The binder covered a surface of a Caulobacter winged helix-turn-helix transcriptional regulator where helices meet strands. This patch was rich in basic side chains, with tyrosines and leucines among them.

Target sequence: MSISRELATPAAPTETAFPEAAATCPVERAIWIIGGRWKLLVIRALMLGGPQRYNDILRAIPQISAKELTRNLRELETAGLVAREAADPADRLAYGLTDLGASLHPAFKLLGEFGQALARPRAAASTGERD

Starting minibinder, 94 residues: HSEEEDEVSLFIDFSLFDSKEEVVEFIKDLLKNVPQDEIVIKFETPDGSRYIVEIEREDDDLPYGVESLDGDEDELDDIHFILVAAIEEYEAEQ

In silico complex, binder last:
């Protein structure tokens, strides 16, 4: 199946491969693939809403431009995290997470817990003795 | 003025096309024949809704997008996937 692997070469990152140090550090490798301002927000939108049409994703991230959304969707598809799916009832196309993309769910859960911790008042934490 | 212009802008009545495939081929023909780095297409649909398509040539990329100009979103997904098809076919033919 070397032909199919050759056709799937775009699954690598959109630019050069990540540095050698990142090749040996799993966390750094993940950051090179999903890093940047928009990719995590696109993944989150698909994780929360399931498969979504282009316009639904665009509305879910109001700060993103159309060019940036399309660029990030292409990069996420090339990385194997997002795929186009046929969606009923009108046989319209949608974007959804692949199994690999969906495997980020536990990480997003922990990021959400961290985000909640960041929203806590620090004065309350410093006086968090028994009362 | 034209020698300094790095953009072409078009206004297109969407009803001029009989199918999505015709729009795909139109965009592919623009990419093949128009040298400017920025291609802007304003589509108007029969109900008067307007969309703007932008395609930009970069050294190793061809970023593109579509937006509604007046808040009507009925054709937005269709135009997006017309763009996806046109760009993918154009790139495959290079």
């Amino acid at each position: 199946m070397s032909i199919s692997r050759e056709l799937a070469t775009p699954a690598a990152p959109t630019e050069t491969a990540f540095p050698e140090a990142a090749a040996t550090c799993p966390v750094e490798r993940a950051i090179w693939i999903i890093g940047g301002r928009w990719k995590l927000l696109v993944i989150r939108a698909l994780m929360l809403g399931g498969p979504q049409r282009y316009n639904d994703i665009l509305r879910a991230i109001p700060q993103i431009s159309a060019k940036e959304l399309t660029r990030n969707l292409r990069e996420l598809e090339t990385a194997g995290l997002v795929a186009r799916e046929a969606a009923d009832p009108a046989d319209r196309l949608a974007y959804g997470l692949t199994d690999l993309g969906a495997s980020l769910h536990p990480a997003f859960k922990l990021l959400g817990e961290f985000g909640q911790a960041l929203a806590r008042p620090r004065a309350a934490a410093s006086t968090g003795e028994r009362d | 003025h034209s020698e300094e212009e790095d953009e072409v802008s078009l206004f297109i009545d969407f009803s001029l096309f009989d199918s999505k495939e015709e729009v795909v081929e139109f965009i592919k023909d623009l990419l093949k024949n128009v040298p400017q780095d920025e291609i802007v297409i304003k589509f108007e649909t029969p109900d008067g809704s307007r969309y703007i398509v932008e395609i930009e040539r970069e050294d190793d990329d061809l970023p593109y997008g579509v937006e509604s100009l007046d808040g009507d979103e009925d054709e937005l997904d269709d135009i997006h996937f017309i763009l996806v098809a046109a760009i993918e076919e154009y790139e495959a033919e290079q």

The binder faced the target mainly with its third and fourth strands, a loop and its second helix. All structures and binding outcomes here were predicted by computer, and none was measured. Each variant was made from, and compared with, the best design so far.

## Variant 1: E54I

E54I, in the binder's third strand, was expected to hurt. The glutamate had rested against target K67 and formed a salt bridge with it, whereas isoleucine only grazed it. Binder E56 moved into closer contact with that lysine, apparently without making up the loss.

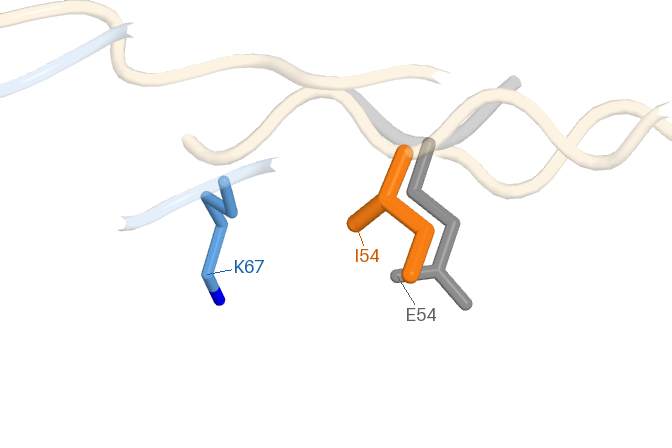
E54I beside target K67, with the old side chain gray, the new one orange and target residues blue. Here and below, any dashes link polar atoms that lie close in one sampled model; the discussion ignores those that don't recur across predictions.

## Variant 2: L62W/L76R

L62W/L76R was expected to hurt badly. Binder L62, in the fourth strand, had only brushed target R74, while L76, in the second helix, had lain against target Y54 and N55. The variant could not be placed reliably. Arginine may have suited this basic surface poorly, but neither mutation was tested alone.

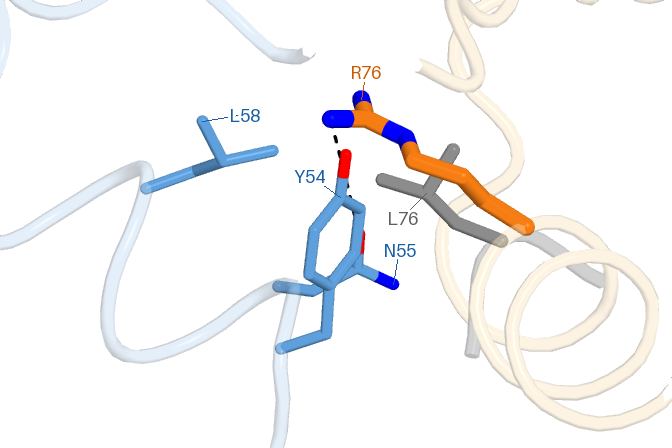
L76R with target Y54, N55 and L58.

## Variant 3: G65I

On its own, G65I was expected to hurt greatly. This fourth-strand glycine had sat lightly against target A66, K67 and T70, and with isoleucine no dependable binding arrangement emerged. A side chain branching close to the backbone probably lacked room there.

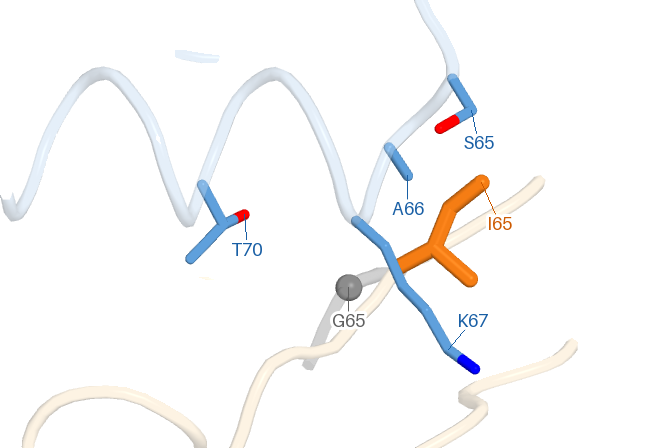
G65I overlaid on the earlier pose, near target A66, K67 and T70.

## Variant 4: L62A/E67N

The fourth-strand pair L62A/E67N was expected to hurt. Alanine skimmed target R74 much as leucine had, but asparagine exchanged the glutamate's packing against target A66 for glancing contact with L58 and A66. Binder L76 also lost its packing against target Y54, so a looser fit may have contributed.

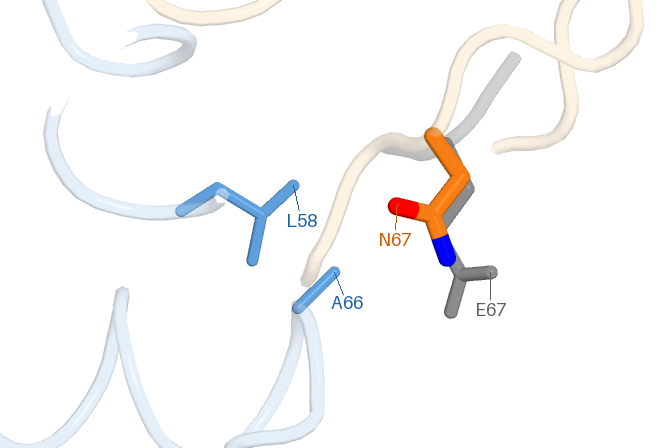
E67N with target L58 and A66.

## Variant 5: D77I

D77I, in the second helix, was expected to hurt severely. The aspartate had formed a salt bridge with target R53 and hydrogen bonds to the backbone of Y54 and N55. Isoleucine's side chain could supply neither, which may explain why the binder's position became uncertain.

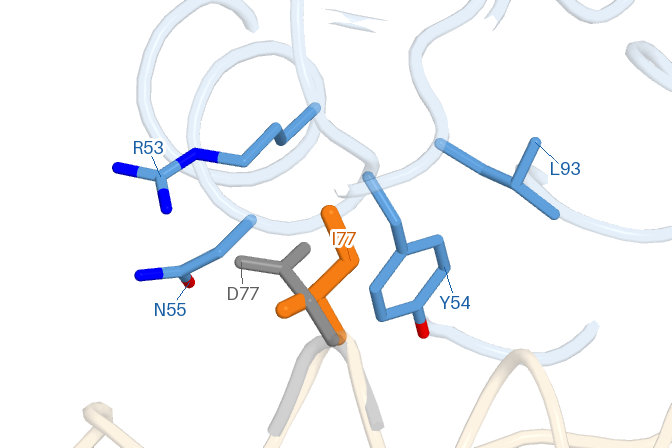
D77I overlaid on the earlier pose, with target R53, Y54, N55 and L93.

## Variant 6: P63H/G65Q

Together, P63H/G65Q were expected to hurt considerably. In the fourth strand, P63 had leaned on target R71, and G65 had lain near target A66, K67 and T70. No trustworthy complex resulted. Crowding at binder position 65 would fit the G65I result, though the histidine's share remained unknown.

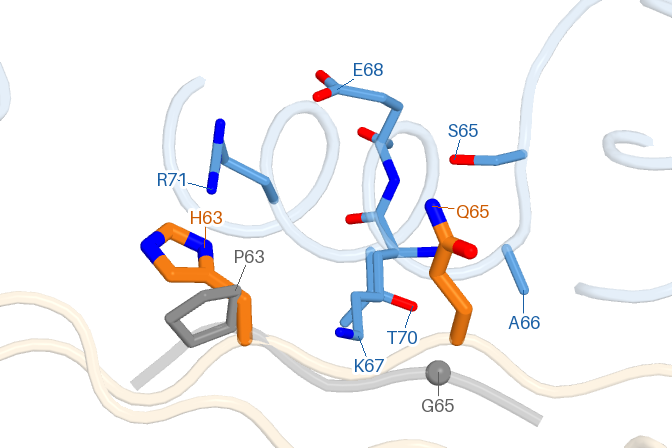
P63H/G65Q overlaid on the earlier pose, near target A66, K67, T70 and R71.

## Variant 7: H80Q

In the second helix, H80Q was expected to hurt. Glutamine preserved both the histidine's packing against target Y54 and its hydrogen bond to Y95, so local contacts did not explain the result. Elsewhere, binder D77 lost its bond to the target Y54 backbone, and new contacts appeared near the target's N-terminus.

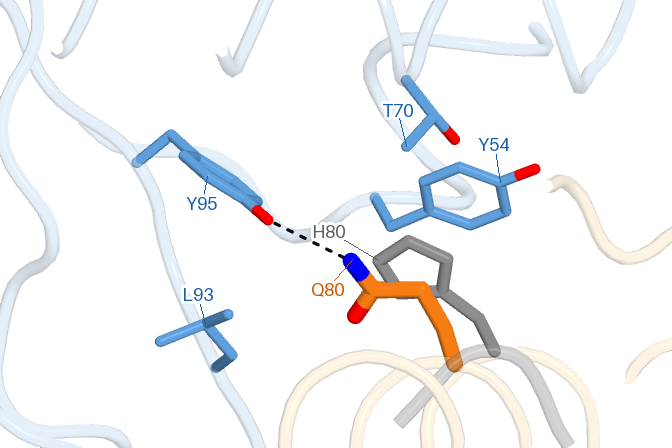
H80Q among target Y54, T70, L93 and Y95.

## Variant 8: E38A/E54R

E38A/E54R, spanning the second and third strands, was expected to hurt. Both glutamates had paired with target K67, and neither replacement kept a lasting contact with the target. Removing acids and adding a positive charge probably made this region less welcoming to the lysine.

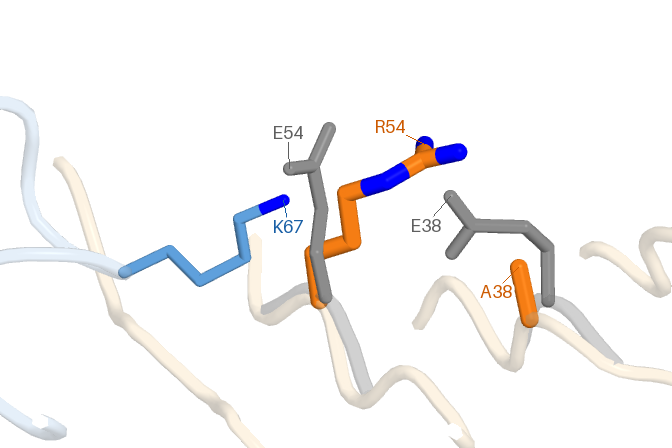
E38A/E54R with target K67.

## Variant 9: E73D

The loop mutation E73D was expected to make little difference. Although shorter, aspartate retained the hydrogen bond and packing with target N55 and the salt bridge with R59. Binder E54 lost its salt bridge to target K67 at no evident cost. The mutation was not carried forward.

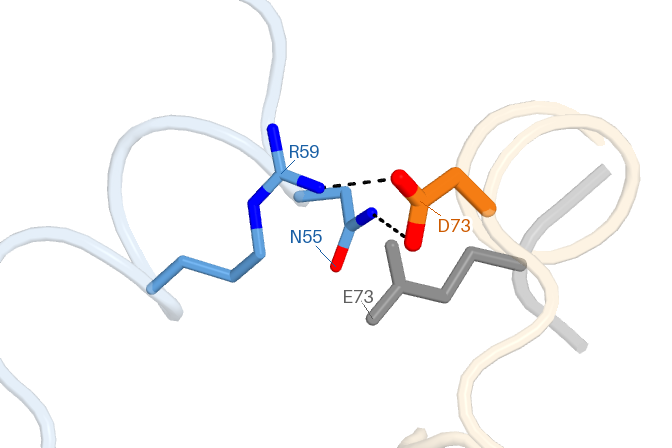
E73D with target N55 and R59.

## Variant 10: G65L/H80W

G65L/H80W was expected to hurt. Leucine settled against target K67, while tryptophan kept the histidine's contacts with target Y54 and Y95 and also reached T70. However, binder E54 lost its hold on target K67, and binder V66 lost its backbone hydrogen bond to target Y54. The added bulk seemed to fit only by displacing existing interactions.

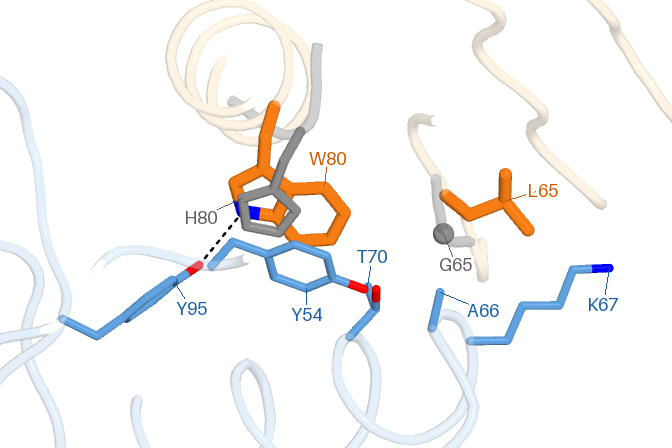
G65L/H80W with target Y54, A66, K67, T70 and Y95.

## Variant 11: D61E

D61E, in the fourth strand, was expected neither to help nor to hurt. The aspartate's salt bridge to target R71 disappeared, and the longer glutamate lay near the similarly charged target E75. That bridge therefore seemed dispensable. The starting sequence remained the best design so far.

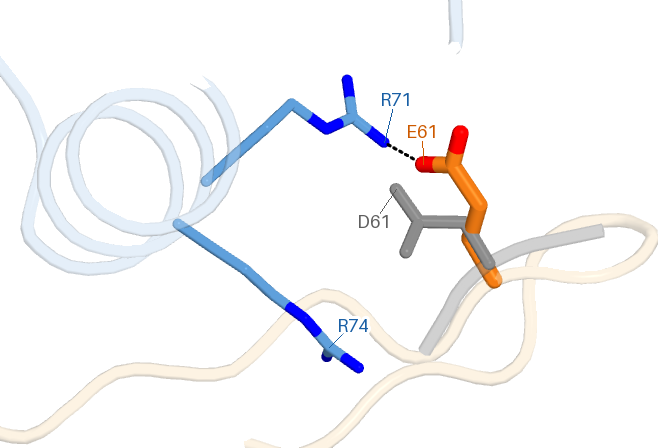
D61E with target R71 and R74.

## Variant 12: F81L/I87P

The second-helix pair F81L/I87P was expected to hurt sharply. Binder F81 had nestled against target R84, L93 and Y95, while I87 had scarcely reached target R74. The variant had no reliable placement. Losing the aromatic ring, distorting the helix with proline, or both could have been responsible.

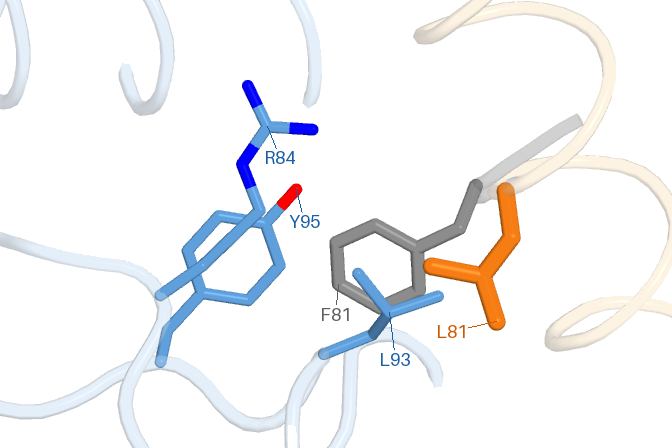
F81L with target R84, L93 and Y95.

## Variant 13: H80F/F81R

H80F/F81R was expected to hurt a great deal. Binder F80 lay against target Y54, L93 and Y95 but could not reproduce the histidine's hydrogen bond to Y95. Binder R81 bonded to the backbone of target D91, abandoning the old ring's packing against R84, L93 and Y95. Either loss may have mattered.

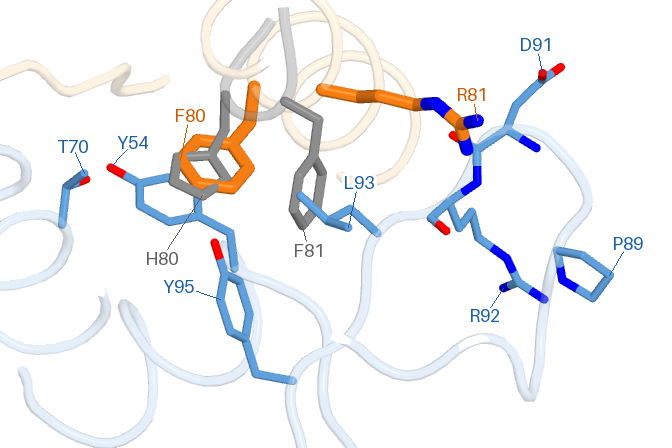
H80F/F81R with target Y54, D91, L93 and Y95.

## Variant 14: G65I/E88N

Combined, G65I/E88N were expected to hurt badly, and the binder's location was unresolved. Asparagine removed the second-helix charge that had paired with target R84. Since isoleucine at binder position 65 had been very damaging alone, the result said little about E88N.

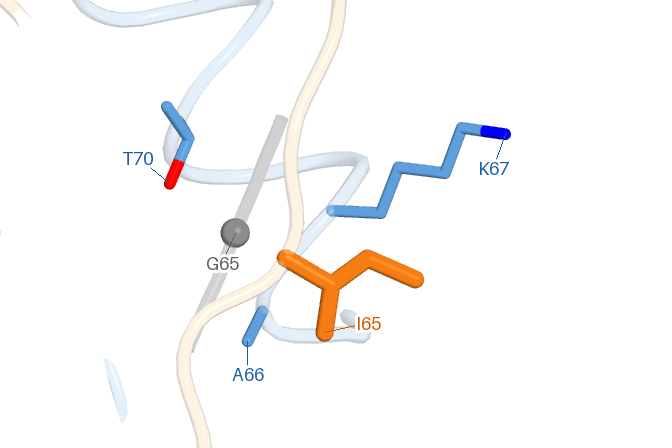
G65I with target A66, K67 and T70.

## Variant 15: Y64F/D77N

Y64F/D77N was expected to help, and it became the best design so far. In the fourth strand, phenylalanine kept the tyrosine's backbone hydrogen bond to target T70 and its packing against T70 and R74, suggesting that the hydroxyl was unnecessary.

Binder N77 still rested on target R53 but gave up the salt bridge, and its bonds to the target backbone shifted from Y54 and N55 to Y54 and L93. Unlike aspartate, asparagine could donate as well as accept hydrogen bonds, which may have suited this site. Binder E73 and D74 now paired with target R53, although E73 lost its hydrogen bond to target N55 and approached the acidic target D56. Neither mutation could be credited separately.

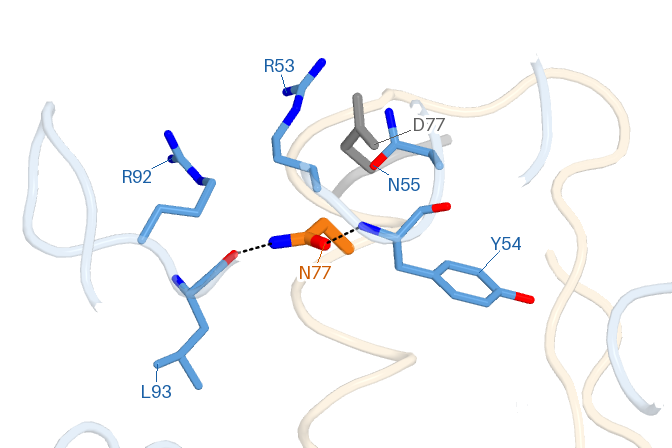
D77N with target R53, Y54, N55 and L93.

## Variant 16: N77Y

Added to the Y64F/D77N design, N77Y was expected to hurt severely. Asparagine had fitted against target R53 while bonding to the backbone of Y54 and L93, but tyrosine yielded no credible complex. Taken with D77I, this suggested that the site needed a compact polar side chain.

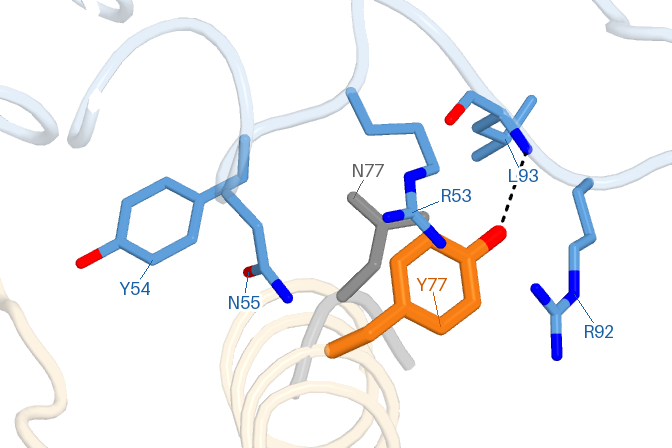
N77Y with target R53, Y54, N55 and L93.

## Variant 17: P63A

P63A, also made on the Y64F/D77N design, was expected to help and was kept. Proline had pressed against target R71, whereas alanine merely grazed target K67. Binder E73 lost both its pairing with target R53 and its unfavorable proximity to target D56. These contacts offered no clear explanation, though removing proline may have let the fourth strand relax.

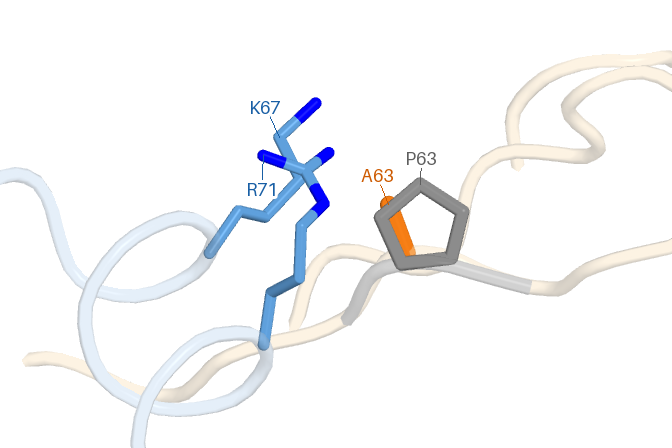
P63A with target K67 and R71.

## What the predictions favored

The best design overall carried P63A/Y64F/D77N and was predicted to bind far better than the starting design.

Final sequence: HSEEEDEVSLFIDFSLFDSKEEVVEFIKDLLKNVPQDEIVIKFETPDGSRYIVEIEREDDDLAFGVESLDGDEDELNDIHFILVAAIEEYEAEQ

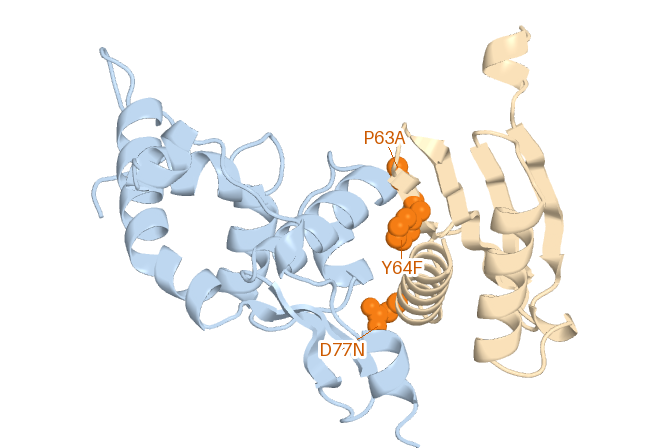
The final complex, with the target pale blue, the binder pale orange and the side chains of P63A/Y64F/D77N as orange spheres.

The predictions favored a second helix fitted closely to target Y54, L93 and Y95. That meant a compact polar residue at binder position 77 to bond with the target backbone, histidine at 80 to combine packing with a hydrogen bond, and probably leucine at 76 and phenylalanine at 81, which were changed only alongside other positions. Along the binder's fourth strand, they favored alanine over proline at 63 and glycine at 65, with an aromatic ring retained at 64 and backbone hydrogen bonds from 64 and 66 to target T70 and Y54.

Around this center, acidic residues complemented the basic surface: binder E54 and E56 met target K67, while binder E73, E88 and E91 met target R59, R84 and R74, respectively. Not every salt bridge appeared necessary, as D61E showed. The predictions argued against bulk at binder position 65, hydrophobic or large side chains at 77, and stripping away the acids beside target K67.